The target was the bacterial cadmium resistance transcriptional regulatory protein CadC.

Target sequence: MPISEYELVMKAVGDGTRARILKLLENGELCVSDIRKVLFLGQSTVSQHLSLLRKAGLVDIRRQGRRSVYSLTACRSNRYAAPMLALLLGWLGDDSRVRADRRRLARLAKAGGSAPARPTDG

Starting antibody Fv, with heavy (H:) and light (L:) chains each numbered sequentially: VH: EVQLVESGGGLVQPGGSLRLSCAASGFTISSYDMHWVRQAPGKGLEWVASINANDGSTSYADSVKGRFTISADTSKNTAYLQMNSLRAEDTAVYYCARGGGTTNSSSKEYIGFLYWGQGTLVTVSS VL: DIQMTQSPSSLSASVGDRVTITCRASQSILFYLAWYQQKPGKAPKLLIYSASKLQSGVPSRFSGSRSGTDFTLTISSLQPEDFATYYCQQDLTGELVTFGQGTKVEIK

Here is the predicted structure of the unmutated complex.
Amino acid sequence: MPISEYELVMKAVGDGTRARILKLLENGELCVSDIRKVLFLGQSTVSQHLSLLRKAGLVDIRRQGRRSVYSLTACRSNRYAAPMLALLLGWLGDDSRVRADRRRLARLAKAGGSAPARPTDG
Amino acid sequence: EVQLVESGGGLVQPGGSLRLSCAASGFTISSYDMHWVRQAPGKGLEWVASINANDGSTSYADSVKGRFTISADTSKNTAYLQMNSLRAEDTAVYYCARGGGTTNSSSKEYIGFLYWGQGTLVTVSS
Amino acid sequence: DIQMTQSPSSLSASVGDRVTITCRASQSILFYLAWYQQKPGKAPKLLIYSASKLQSGVPSRFSGSRSGTDFTLTISSLQPEDFATYYCQQDLTGELVTFGQGTKVEIK
């Protein structure tokens, strides 16, 4: 149902926290722990946001050992997801919170807080 | 294994019609997007049309809209391209290609066009 | 419409050379970009999908990368079987697919 797919995507991206999560994922896959540390949110809150993003077809999930790793979708389960992500790539780059999130992620990576995430496979 | 075989090409006069067929084997066409891509002699690749045979949705390049119709017959596992009002610039080799998955039981991951047929030549000339 | 501008249109190179081919999208397509190789009289062959993922059976000397709307196919050490024409393809929506105009790689 095209209208239902449209609604799922629009509701998912209409939240500021979920938009920040999507902007973080533009540079590669992240686990819940990394996202939680960057956004200063509880794990259950981040997991709920990621669940909504996945249900809308905006993110893919992959198991890596005992942890779940999320990436921007490489699938076409919702016809509006990839075009919306492409638009979002050009948006919010000048937002102060998005910029702060990116700086915090970079600091976390420098401090050795996480090993480099495995490349997304197929 | 997976094969795509195009047929139905030939010589036709401007304003004429042809129907191309793409017979698929090794997979069920309702499980994947199917595409037609053409290549004029000495030129590059041009996407023409796509169909999701599971839900029947279609899309077309502007250069062929209103003149070409893509369709599928799942009982014959075959995609078709009906070409009407043919013009000299439609002269090309026409390839059939398989895209990404369309159903619950097939991956919807984007992987590009992995399988192609051998092509069938359409010549539009008086 | 999304335009794919591929450069160069042709190049001459020797076996062993590092070859770089670029495509620029007229707007964001994320990583919905594939690279194909085509030899005369043959159908195209998929090399790279999702901008950087190597298709099974393709030699590791081929690689792809993305920077914004700029995409690069690299052949680290050109082999005799690599003389062919290369095409990029965007497929952001699945509804409107666009190929670059092609890059012919010729023996010097």

All structures and effects on binding were predicted computationally, not measured.

## Variant 1

H:G101S/H:S107D/L:T93F/L:E95Y altered both CDR3 loops. Of the original residues, only L:T93 engaged the target, through a backbone hydrogen bond to R76 (target residues carry no prefix). The variant was predicted to bind more strongly than the starting design and was carried forward. The binder shifted, L:F93 settled against P83, H:S101 grazed R76 and S77, and H:E109 met C75. The other two new residues made no lasting contact, and no single substitution could be credited.

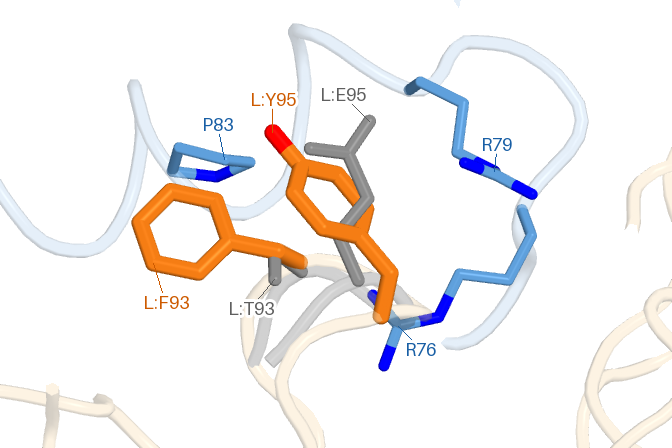
L:T93F and L:E95Y are shown with old side chains in gray, new ones in orange, and target R76, R79 and P83 in blue. These views use one predicted model apiece and draw its polar contacts as dashes; a bond that most other predictions lack is treated as absent in the text.

## Variant 2

L:D91R reversed the charge of a CDR-L3 residue that held R76 by a salt bridge and a backbone hydrogen bond. It was expected to lower affinity relative to the best design so far and was dropped. Both bonds disappeared, and the new arginine lay near R76, probably repelling it.

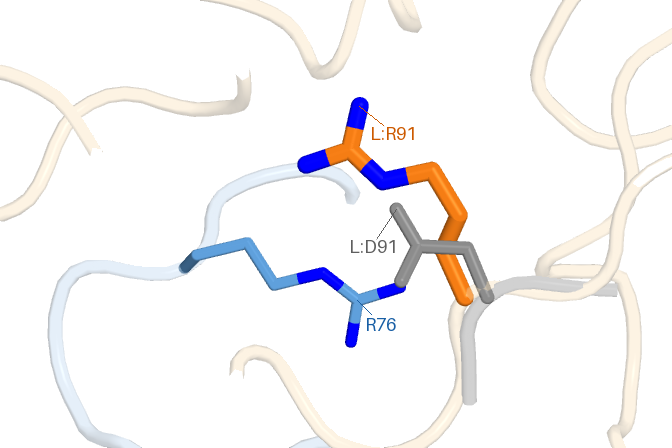
L:D91R is shown beside target R76.

## Variant 3

L:Y32D replaced a CDR-L1 tyrosine that hydrogen-bonded to the T73 backbone and rested against A82. When introduced, it severely impaired predicted binding and was discarded. The binder could not be placed reliably; aspartate was presumably too short and too polar to stand in for the ring.

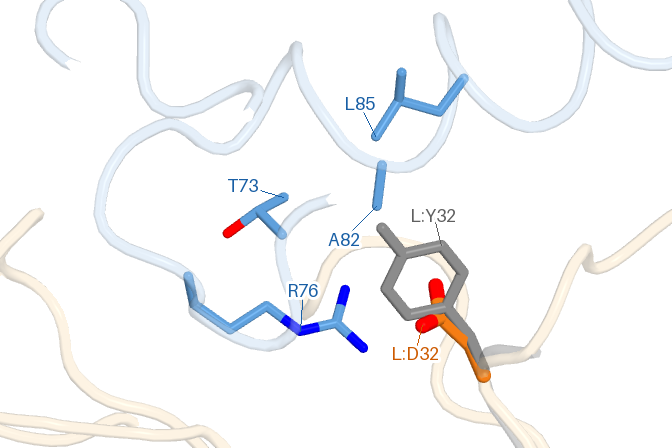
L:Y32D is overlaid on the earlier pose, with target T73, R76, A82 and L85.

## Variant 4

L:S50E added a charge in CDR-L2, where serine only brushed A74. Once modified, the binder was predicted to bind about as before, and serine was retained. Glutamate also only brushed A74, suggesting a peripheral position.

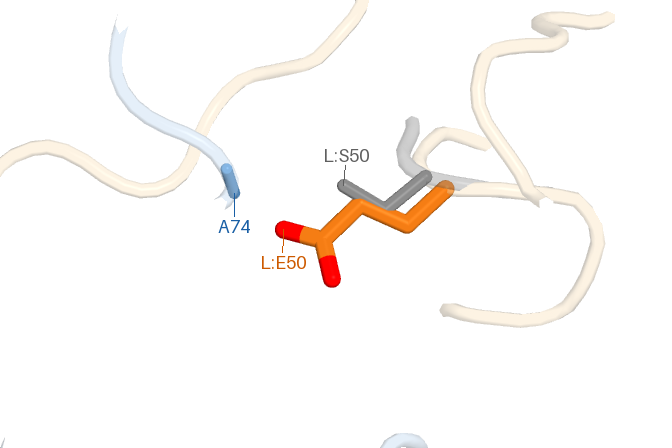
L:S50E is shown near target A74.

## Variant 5

L:I29L exchanged a CDR-L1 residue in marginal contact with A86 for its isomer. In the model, this rendered the binder stickier toward the target, and it was kept. Leucine's contact was equally marginal, so the contacts did not explain the gain.

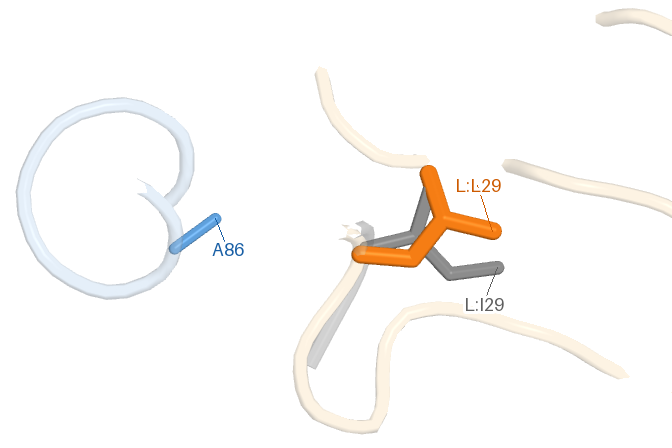
L:I29L is shown near target A86.

## Variant 6

H:T103P/H:N104V/L:Y32L/L:Y95G spanned three loops. H:T103 had skimmed C75 and S77, H:N104 had hydrogen-bonded to the R54 backbone, L:Y32 had engaged T73 and A82, and L:Y95 had by then come to lie against M1. With these substitutions, predicted affinity fell sharply, and none was kept. No dependable complex emerged, and the four effects could not be separated.

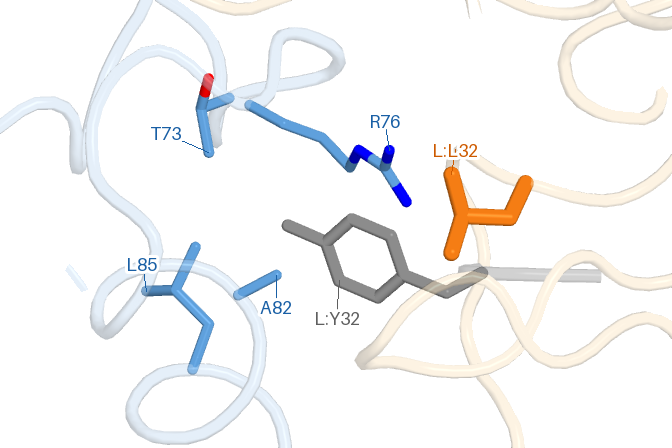
L:Y32L is shown with target T73, R76, A82 and L85.

## Variant 7

L:L92Q replaced a CDR-L3 leucine that covered A82, P83 and A86 and made a backbone hydrogen bond to R76. The variant was predicted to bind far more weakly than the best design so far and was set aside. The binder moved, glutamine lay against L89 instead, and L:S28 lost its hydrogen bond to A86. A polar amide probably suited this nonpolar helical patch poorly.

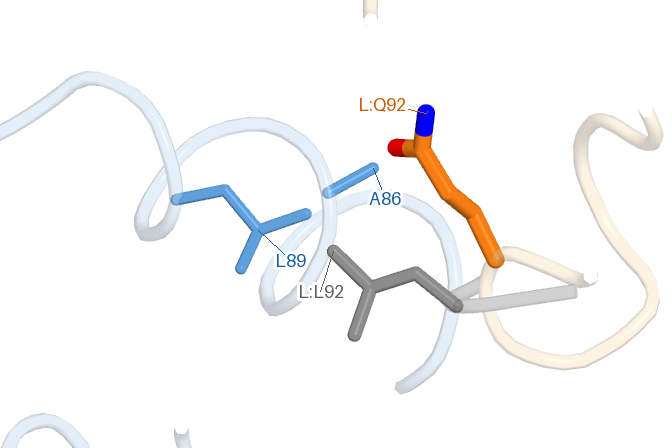
L:L92Q is shown with target A86 and L89, the old binder overlaid on the new pose.

## Variant 8

L:Y32L, this time alone, removed the tyrosine that contacted T73 and A82. It was expected to lower affinity greatly and was rejected. No reliable binding mode was found. Hydrophobicity alone thus seemed insufficient here, and this substitution could have accounted for the loss in variant 6.

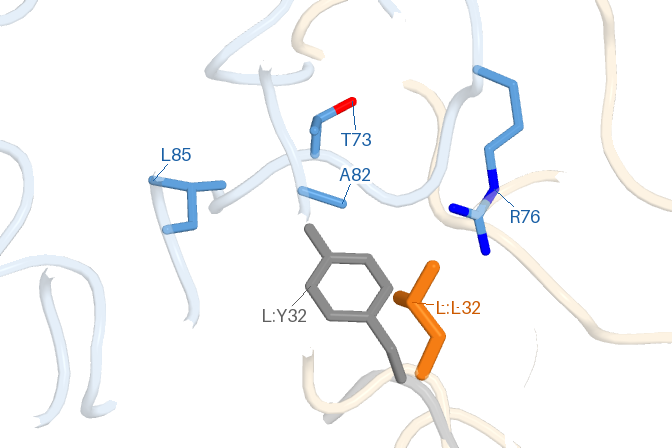
L:Y32L is overlaid on the earlier pose, with target T73, R76, A82 and L85.

## Variant 9

L:F93T restored the original threonine where phenylalanine leaned on P83. It had little effect on predicted binding, and phenylalanine stayed. Threonine made only glancing contact with R76, R79 and P83, while L:Y95 gained packing against R79, perhaps compensating. The ring therefore appeared dispensable in this background.

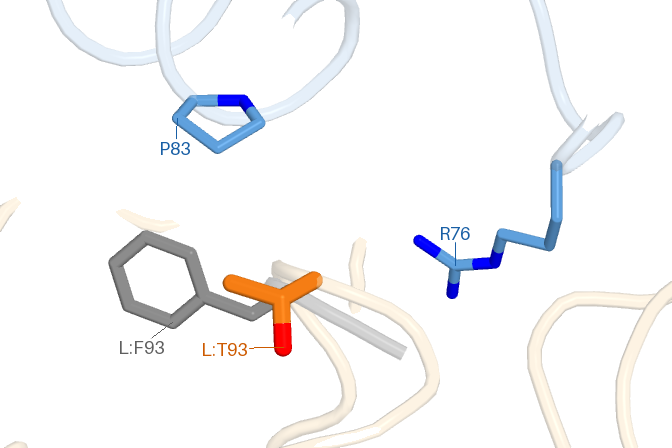
L:F93T is shown with target R76 and P83.

## Variant 10

H:K108F/H:Y110F/H:I111H/L:Y32F changed three CDR-H3 residues and removed the hydroxyl from the tyrosine that bonded to T73. H:K108 had grazed T120, H:Y110 had grazed A74, and H:I111 had packed against A74. The resulting binder was modelled as binding much more loosely and was abandoned. In a shifted pose, H:F108 met C75, H:H111 made no stable contact, and L:F32 lay against A74 without the T73 bond. The missing hydroxyl was a plausible cause, although it was not tested alone.

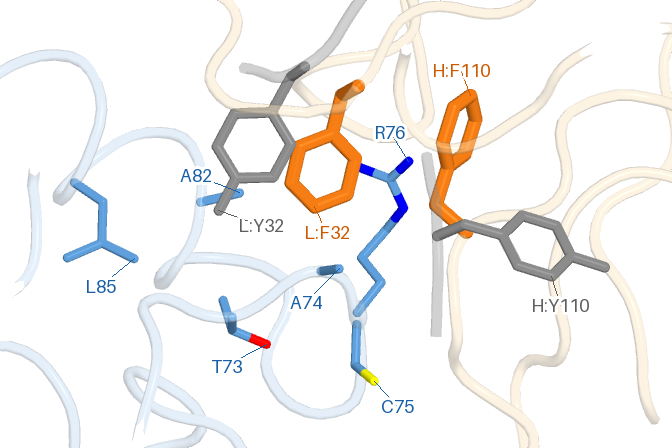
L:Y32F and H:Y110F are shown with target T73, A74, C75, R76 and A82.

## Variant 11

H:N52Y/H:T103L/L:S28G/L:G94T removed the serine that hydrogen-bonded to the A86 backbone. The other contacts had been faint: H:N52 with R79, H:T103 with C75 and S77, and L:G94 with R76. The set rendered the binder far less sticky in the prediction and was not retained. L:T94 reached R79, but the binder shifted and lost hydrogen bonds to the backbones of A86, R76 and R54, which together may have explained the decline.

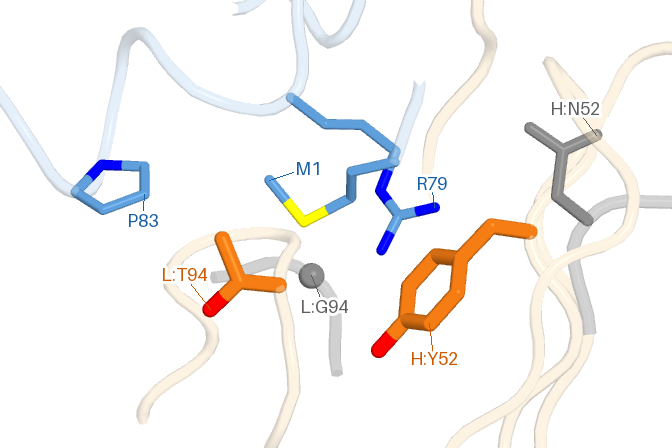
L:G94T and H:N52Y are shown with target M1, R79 and P83, the old binder overlaid on the new pose.

## Variant 12

H:T103I/L:L29I/L:D91N/L:L92Y altered two marginal contacts, the aspartate paired with R76, and the leucine covering A82, P83 and A86. With these introduced, computed affinity fell steeply, and the set was discarded. No trustworthy pose remained. Tyrosine may have been too bulky at L:92, but its effect was not isolated.

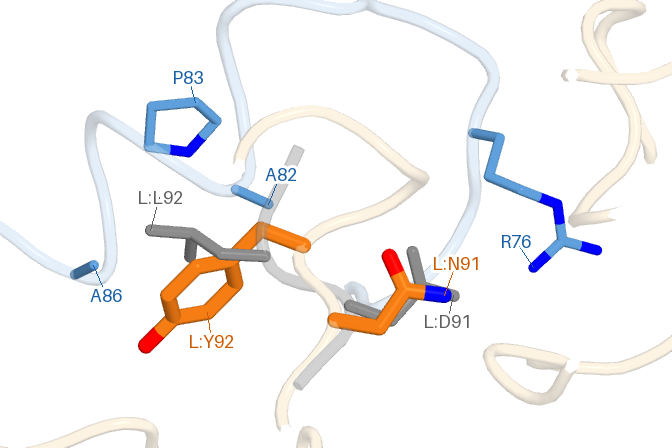
L:L92Y and L:D91N are shown with target R76, A82, P83 and A86.

## Variant 13

L:L29I/L:F31L/L:Y32N/L:Y49W replaced both CDR-L1 aromatics, which together contacted L72, T73 and A82. L:L29 and the framework residue L:Y49 had only skimmed A86 and T120, respectively. The variant was predicted to show much weaker binding and was dropped. The complex could not be modelled with confidence, in keeping with earlier losses of the L:Y32 ring.

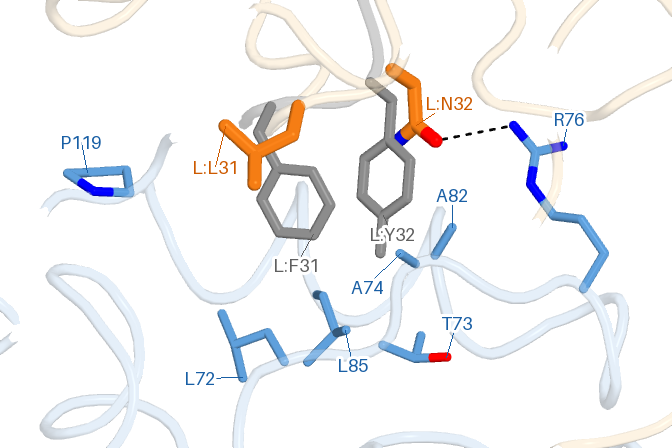
L:Y32N and L:F31L are shown with target L72, T73, A74 and A82.

## Variant 14

L:F93Y added a hydroxyl to the ring resting on P83. It was expected to raise affinity and gave the new best design so far. Tyrosine kept the same packing, a common arrangement between aromatic rings and proline, and no new contact explained the improvement.

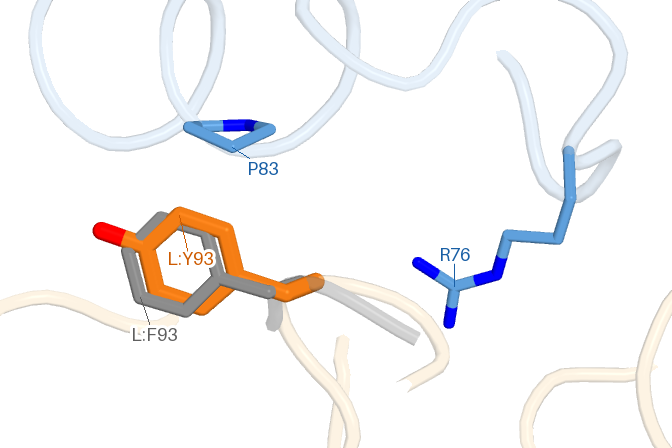
L:F93Y is shown with target R76 and P83.

## Variant 15

H:S106F/H:E109V/L:D91Y/L:G94L made both CDR3 loops more hydrophobic. H:S106 had brushed I61 and R62, H:E109 had lain against A74 and C75, and R76 had formed a salt bridge with L:D91 and a faint contact with L:G94. The modified binder was predicted to bind more tightly, and all four substitutions were adopted.

In the rearranged complex, H:F106 packed against R54 and S77, H:V109 against A74, and L:L94 against R79, whereas L:Y91 had no persistent partner. H:D107 gained a salt bridge to R54, and H:Y110 bonded to the A74 backbone and lay along R76. Together these gains apparently outweighed the lost salt bridges from L:D91 to R76 and from H:D55 to R79.

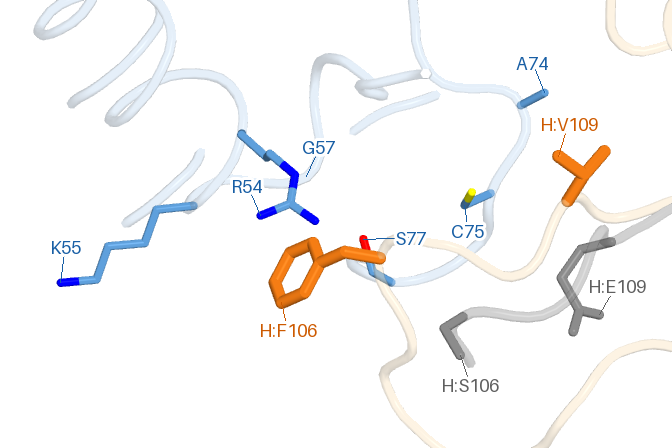
H:S106F and H:E109V are shown with target R54, A74, C75 and S77, the old binder overlaid on the new pose.

## Variant 16

L:Y32R put a long, positively charged side chain where tyrosine still engaged T73 and A82. It rendered the modelled binder far less sticky than the best design so far and was rejected. No credible pose was obtained, suggesting that length and hydrogen-bond donors could not replace the phenolic ring.

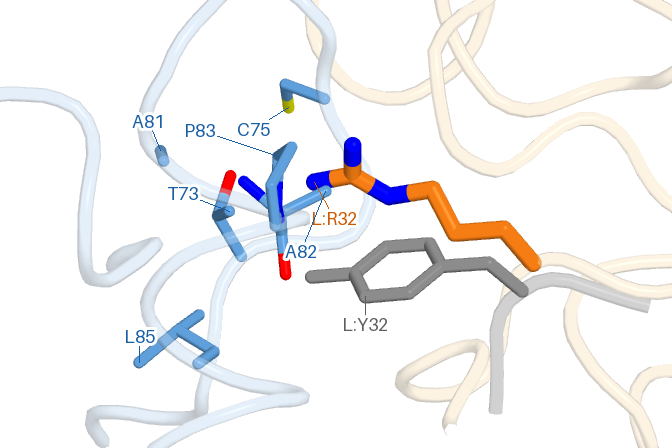
L:Y32R is overlaid on the earlier pose, with target T73, C75, A82 and L85.

## Variant 17

H:D107E/L:S28T/L:L30I/L:L94V preserved each residue's chemical class. H:D107 had paired with R54, L:S28 had bonded to A86, L:L30 had nestled among L72, L85, A86 and L89, and L:L94 had rested on R79. With these substitutions, predicted affinity fell markedly, and they were discarded. The binder could not be positioned reliably. Three new β-branched side chains may have fitted poorly, although the longer acid could also have contributed.

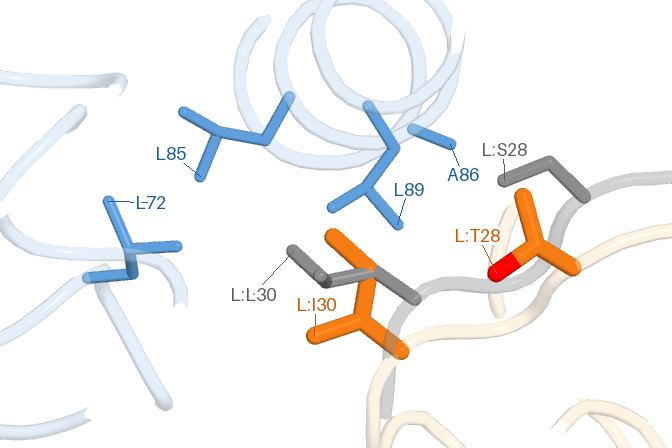
L:L30I and L:S28T are shown with target L72, L85, A86 and L89.

## The resulting design

Variant 15 was the best overall and was predicted to bind far more strongly than the starting design, with a confidently modelled interface. It carried H:G101S/H:S106F/H:S107D/H:E109V and L:I29L/L:D91Y/L:T93Y/L:G94L/L:E95Y.

Final sequence: VH: EVQLVESGGGLVQPGGSLRLSCAASGFTISSYDMHWVRQAPGKGLEWVASINANDGSTSYADSVKGRFTISADTSKNTAYLQMNSLRAEDTAVYYCARGGSTTNSFDKVYIGFLYWGQGTLVTVSS VL: DIQMTQSPSSLSASVGDRVTITCRASQSLLFYLAWYQQKPGKAPKLLIYSASKLQSGVPSRFSGSRSGTDFTLTISSLQPEDFATYYCQQYLYLYLVTFGQGTKVEIK

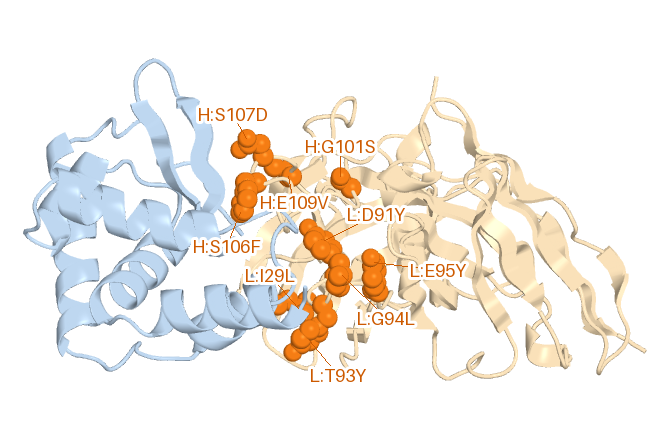
The final complex is shown with the target in pale blue, the binder in pale orange, and side chains that differ from the start as orange spheres.

The predictions favored a binder that gripped the target's T73–R79 loop and covered the nonpolar helical face from A82 to L89. The clearest preferences were tyrosine at L:32, bridging T73 and A82, and leucine at L:92, against A82, P83 and A86. Single substitutions also supported leucine at L:29 and tyrosine at L:93.

Other preferences rested on contacts and combined substitutions. These were a small hydrogen-bonding serine at L:28, leucine at L:30, an aromatic ring at L:31, tyrosine at H:110, hydrophobic side chains at H:106, H:109 and L:94, and aspartate at H:107 opposite R54.

The predictions disfavored replacing L:Y32, putting a polar amide at L:92, or placing a positive charge at L:91 beside R76, although the salt bridge there could be traded for other contacts. Side-chain shape also seemed to matter, since even conservative substitutions at the interface, made together, sharply weakened predicted binding.